Side-chain swaps in a minibinder against Pseudonocardia GlcG

The starting design was an 82-residue minibinder that laid a β-sheet against the GlcG protein from Pseudonocardia.

Target: MCNRFASVNAQPTEKEGLMNQSSALTVDLALQLVRSTLEIAAAETTGVAVVVVDSGGRVVSGARADGVGWVNWEVATRKAVAAATLGAPTHAVRAMASEDPVLAAAVDGVEQVLVVPGGFPVRAGDATVGGIGIAGGHYTQDQQIGEKALAAAASS

Starting binder: SEEEKEKFIKKVKEAIEKIREKYEKGEAKGVKEEIKVGDREITIYPLANNIIFVYQKGKKQELFVMPIKEDPDELLEFLKKN

Co-folded model of the target and the binder:
């Protein structure tokens, strides 16, 4: 599946129908990731929003911790979409972009994505089947929470 | 010109294959291919299991992402038309 972002504000497009749920991501895994993220963030006294999307960038699950504002849901969603569609953690893409102005302009110009630490692809083997985004703490905390949540899911 | 476009597309195909060879060898990290023919530029970055393309012509810029092992037909069709 090739994702295209024309003039840096086009959405990824593909042949899609009712039967082409393009993700092997199960709702059970998506809910597990949300619960684990909230538990890990709470244990670190950090309120976050967490959003899990499928490979097409559509929300499968999500939650905001009590007291976390709506803006964090929007930020988490864009991080999740970025990771799902770029196929890499948003901190890895940001590291590349910080040293390459062409890449920075390209990714920063896409409205639907946000290349800030706290976004991670959800994988099945080599395939990206979705993305998870976390927002609410400092972006390095968001990243660490996401890493722990994914590690916990892989152990279960 | 049409000749410049054909030359550009040929170089893009060669760069994709070069990147795939490095990927299969585990040597793709940090690789970047830059191609410019006339007013067309494309920068190509392997990242994880994907290739990112940043295409530029004049003031237009297009971002593409494809799985590194998949056929680049959509990208090549775009380049033929632009």

The binder's fourth strand paired with the target's N-terminal tail, through backbone hydrogen bonds from L63 to target F5 and V65 to target N3. Binder Y45, L47 and V54 covered a mostly hydrophobic helical patch that included target M96, V102, L103 and A106. Binder K32 formed a salt bridge with target D100, and binder N50 hydrogen-bonded to the backbone of target L86.

All structures here were computer models, and their effects on binding were predicted, not measured. Each round put two binder swaps into the running best, which changed only where stated.

1. L63Y and E70D. L63 had paired with and packed against target F5, while E70 had hydrogen-bonded to the backbone of target M1. Predicted affinity fell sharply, and no reliable pose emerged. Tyrosine may have been too bulky for the strand junction, though the swaps were not separated.

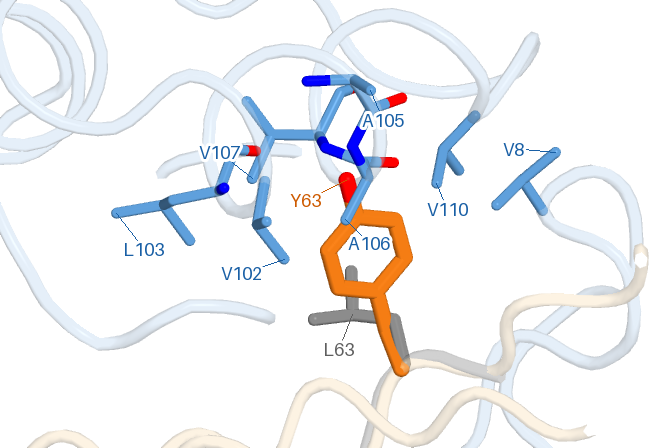
L63Y near target V8, A106 and V107, with the old side chain gray, the new one orange and target residues blue. Throughout, dashed lines are the polar contacts of just the one model drawn; only those that persist from model to model count as bonds in the text.

2. Q56R and E70D. Q56 had no lasting target contact, and E70 had its bond to target M1. Predicted affinity was essentially unchanged. R56 reached target V102, but D70 lost its contact, and the pose shifted, breaking the backbone bond from L63 to target F5. Tolerance of E70D here suggested that L63Y had been the problem in round 1.

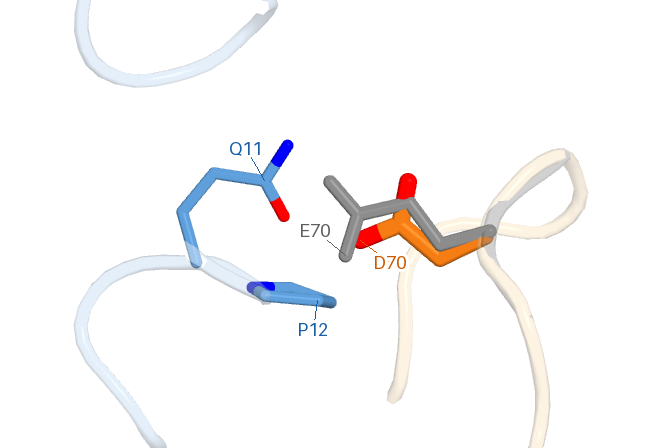
E70D with target Q11 and P12.

3. K32R and L47E. K32 had formed the salt bridge with target D100, and L47 had rested on target A88, V93 and M96. The result was a large predicted loss, with no dependable pose. Arginine kept the positive charge, so the likelier culprit was a carboxylate pushed onto a hydrophobic surface.

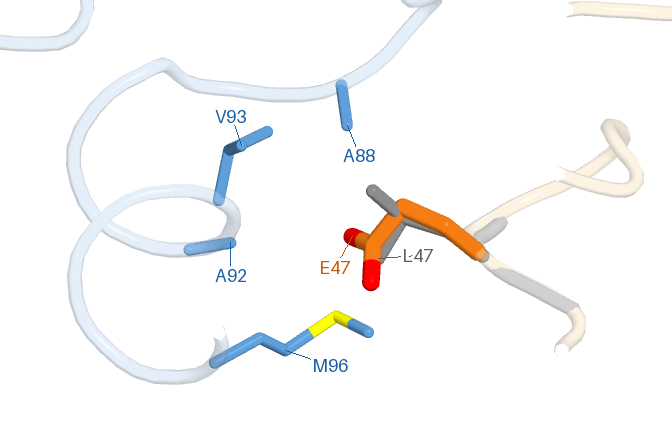
L47E beside target A88, V93 and M96.

4. N49Q and E70P. N49 had only grazed target R123 and D126, while E70 had bonded to target M1. The pair was expected to hurt. Its placement was uncertain, leaving no contacts to explain why, although proline could have strained the loop.

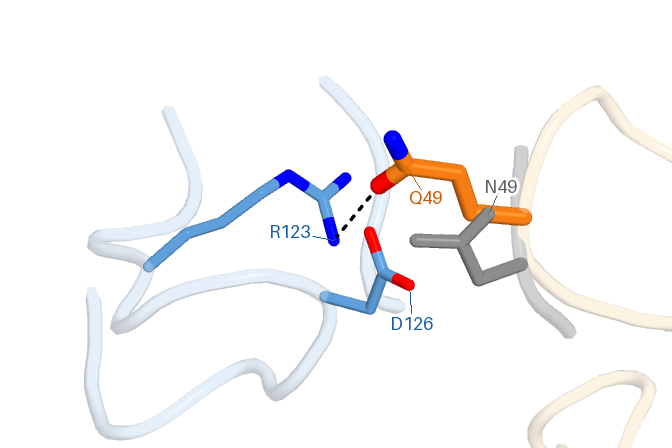
N49Q near target R123 and D126.

5. N49K and E62H. N49 had lain at the edge of target R123 and D126, and E62 had made a salt bridge with target R4 and contacted A6. Predicted affinity decreased, and the model did not settle on a pose. Losing the acid opposite R4, or putting lysine near R123, could have been responsible.

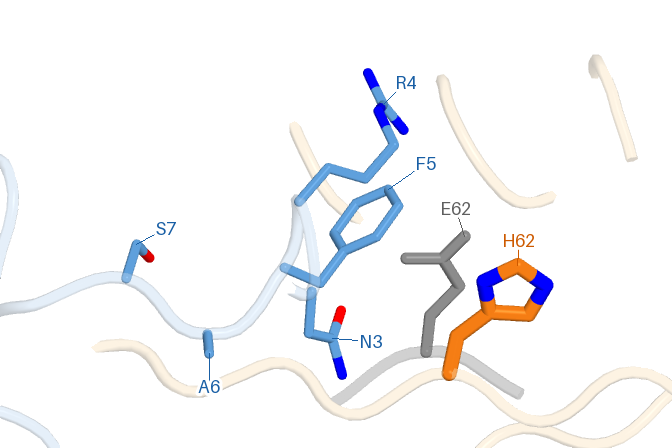
E62H alongside target R4, F5 and A6.

6. L47M and E70H. L47 had touched target A88, V93 and M96, and E70 the backbone of target M1. Neither a gain nor a loss was predicted. M47 kept only M96 and H70 made no stable contact, while binder N49 gained a hydrogen bond to target R123. Position 47 apparently accepted another hydrophobic side chain.

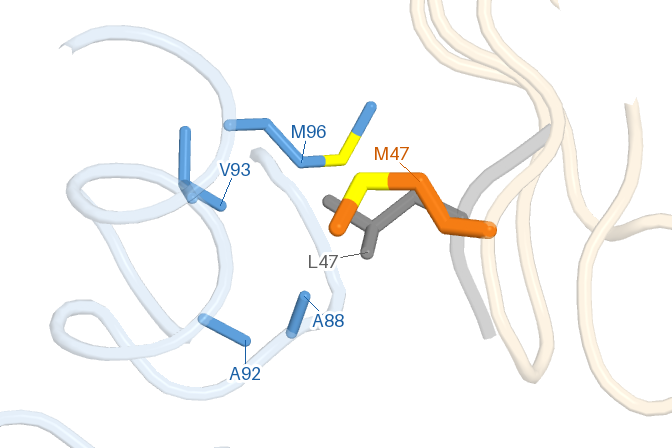
L47M beside target A88, V93 and M96.

7. Y45V and Q61Y. Y45 had covered target M96, D100 and L103 and hydrogen-bonded to D100. Q61 had touched target A106 and made a backbone bond with S7. The swaps were expected to hurt badly, and no trustworthy pose was found. Valine probably could not replace the ring's broad surface or its hydrogen bond, though Y61 may have contributed.

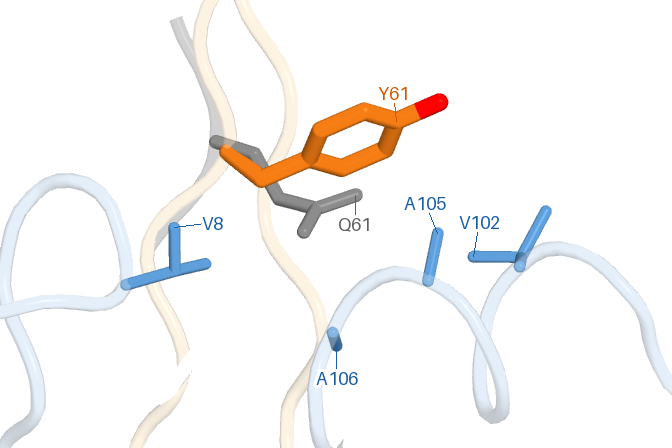
Q61Y near target V8, V102 and A106.

8. F64G and E70F. F64 had lain against target C2 and R4, with E70 bonded to target M1. A large predicted loss followed, without a reliable pose. Glycine removes the side chain and tends to destabilize β-strands, so it plausibly undermined pairing with the tail.

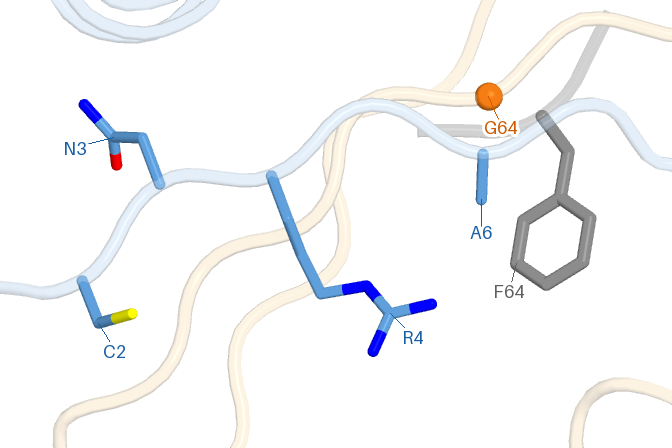
F64G opposite target C2, N3 and R4.

9. T43H and Y45W. T43 had made no lasting target contact, while Y45 had covered target M96, D100 and L103. Predicted affinity increased greatly, and this became the running best. H43 reached target V102, and W45 kept the tyrosine's partners, including the hydrogen bond to D100. The two rings probably covered more of the helical patch, though neither could be credited alone.

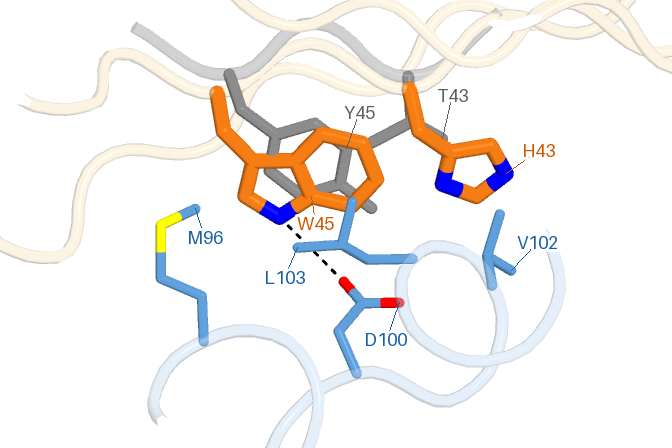
Y45W and T43H against target M96, D100, V102 and L103.

10. V54N and E62D. V54 had sat on target V102 and A106, and E62 had made the salt bridge with target R4 and touched A6. Predicted affinity dropped steeply. D62 kept the salt bridge but lost A6, and N54 lost V102. A polar amide was probably a poor match for that hydrophobic spot.

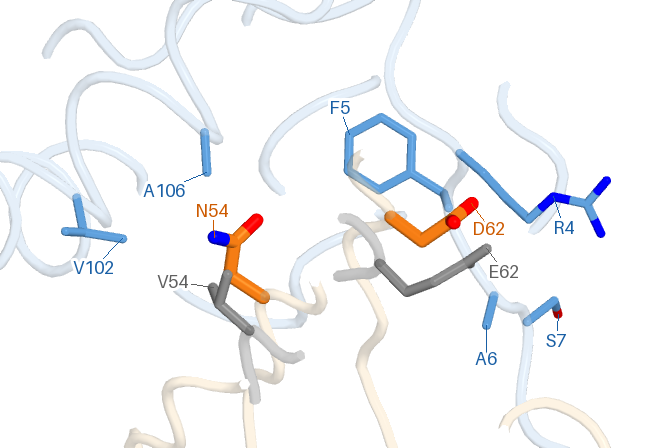
E62D and V54N with target R4, A6, V102 and A106.

11. W45S and E62H. W45 had spanned target M96, D100 and L103, while E62 had engaged target R4 and A6. This was another large predicted loss. S45 touched only M96, H62 moved to target N3, and binder L63 lost its packing on target F5. As in round 7, a small residue at 45 seemed inadequate, but the salt bridge was also gone.

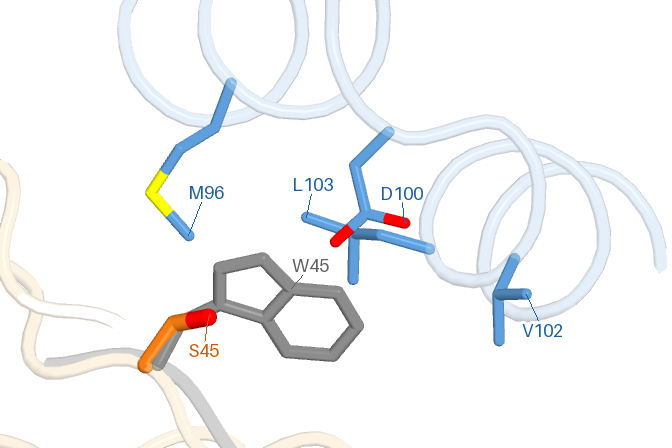
W45S facing target M96, D100 and L103.

12. P67S and E74D. P67 had rested on target M1, and E74 on target C2. Predicted affinity held about level. S67 only brushed M1, which binder E70 now packed against, and D74 kept C2 while adding a salt bridge with target K15. These peripheral contacts seemed easy to trade.

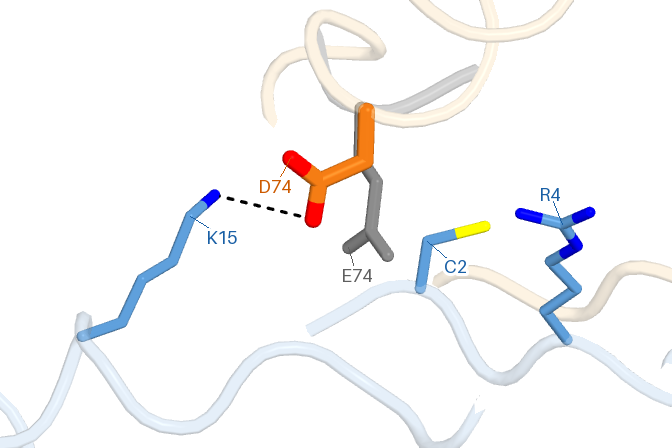
E74D near target C2, R4 and K15.

13. A48K and F64L. A48 had grazed target G87, A88 and R123, and F64 had packed against target C2 and R4. The pair was expected to hurt. K48 reached target A88 and P89, but the pose shifted, with L64 on target S7 and binder L63 pairing with target V8 instead of F5. The contacts did not reveal which swap caused the loss.

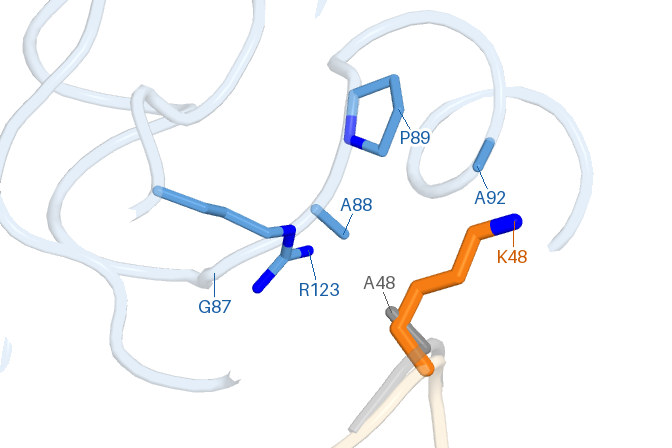
A48K beside target G87, A88, P89 and R123.

14. E62R and L63I. E62 had engaged target R4 and A6, and L63 had paired with target F5. Predicted affinity decreased. R62 found no stable partner, I63 touched target A106 instead of F5, and binder N50 lost its bond to target L86. Reversing the charge opposite R4 may have dislodged the strand.

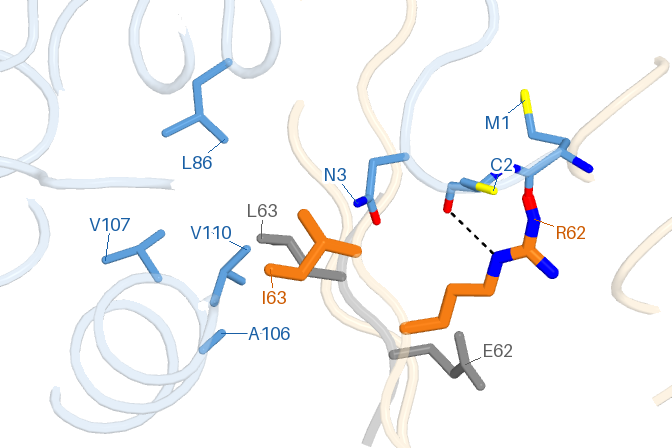
L63I and E62R with target N3, L86, A106 and V107.

15. A48K and E62P. A48 had lightly touched target G87, A88 and R123, and E62 had held target R4 and A6. The predicted loss was large, and the pose could not be trusted. Proline lacks both the charge and a backbone NH, so it likely disrupted the pairing strand, though A48K had also featured in the previous loss at round 13.

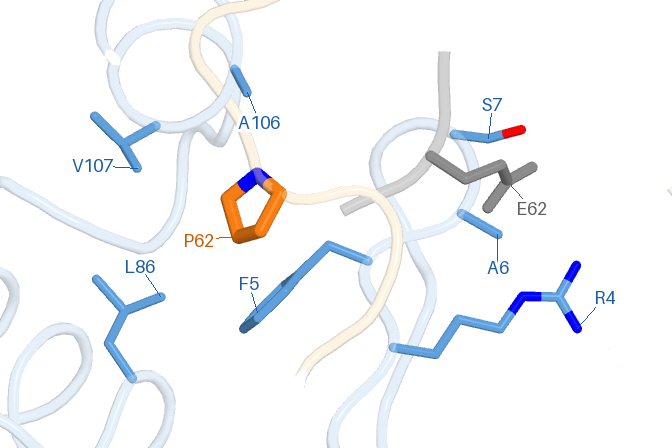
E62P alongside target R4, F5 and A6.

16. I52K and V54I. I52 had just brushed target L103, and V54 had sat on target V102 and A106. The swaps were expected to hurt severely, with no convincing pose. A charge beside the hydrophobic patch was the likelier cause, though isoleucine might also have crowded position 54.

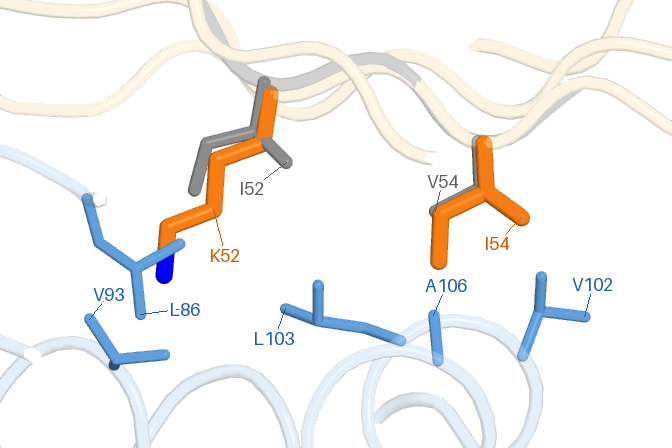
V54I and I52K near target V102, L103 and A106.

17. Y23W and Q61P. Y23, in the binder's first helix, had no lasting target contact, and Q61 had touched target A106. Predicted affinity increased, making this the running best. Neither new residue held a steady contact, so the interface did not explain the gain. Proline may have stiffened the loop before the pairing strand.

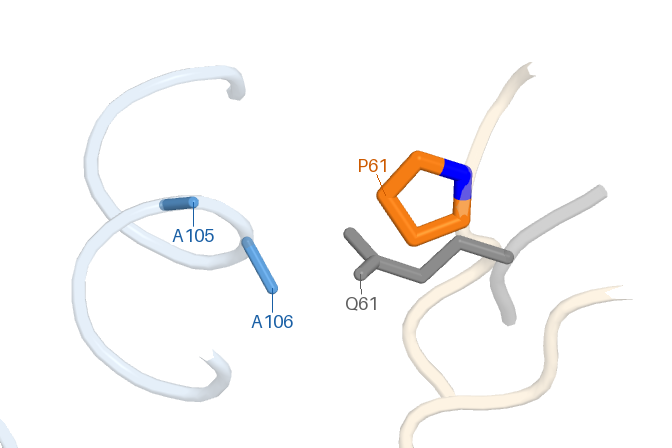
Q61P near target A105 and A106.

18. E34V and L75F. Neither old residue had made a lasting target contact. The pair gave a predicted gain and was kept. F75 packed against target F5, while V34 stayed off the interface. Aromatic packing was a plausible reason, although valine's preference for strands could also have helped.

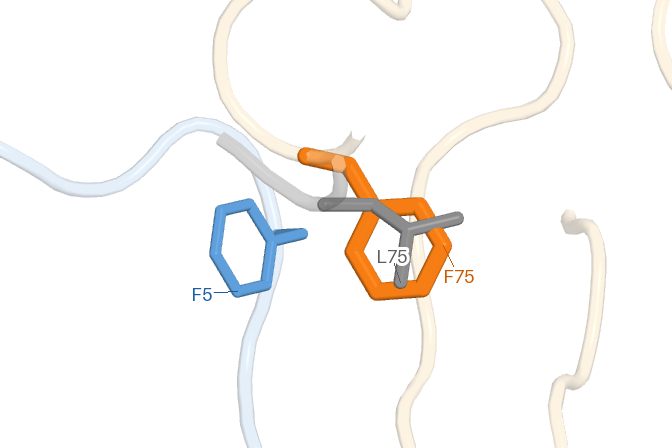
L75F with target F5.

The overall best came from round 18 and carried Y23W, E34V, T43H, Y45W, Q61P and L75F. Its predicted affinity was far above the start's, and its interface was modelled with confidence.

Final binder: SEEEKEKFIKKVKEAIEKIREKWEKGEAKGVKEVIKVGDREIHIWPLANNIIFVYQKGKKPELFVMPIKEDPDEFLEFLKKN

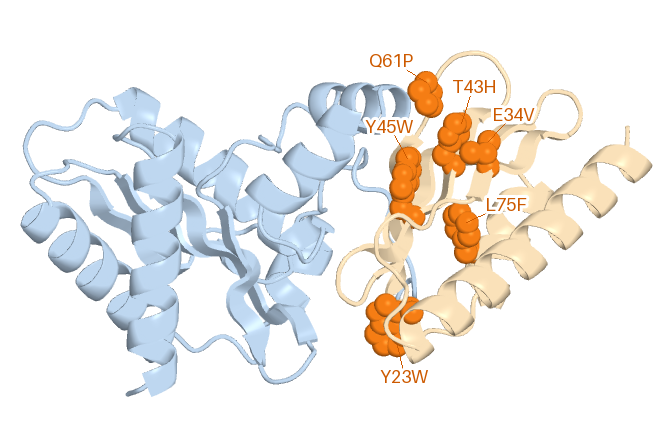
The final complex, with the target pale blue, the binder pale orange and side chains that differ from the start as orange spheres.

In the final model, the target's tail had slid by three residues, so binder L63 paired with target V8 and binder V65 with target A6. Binder E70 had taken over the salt bridge with target R4, and binder E62 hydrogen-bonded to target S7.

On the helical patch, the predictions favored a large aromatic at binder position 45 that could hydrogen-bond to target D100, together with H43 over target V102 and hydrophobic residues at 47 and 54. Binder K32 and N50 kept their polar contacts at the rim. Along the tail, the predictions favored an intact strand from binder E62 to V65, with F64, M66, F75 and F78 gathered around target F5.

The things to avoid, judging from paired swaps, were small residues at binder 45, polar or charged ones at 47, 52 and 54, and glycine or proline within positions 62 to 64. Every replacement of E62, L63 or F64 came with a predicted loss.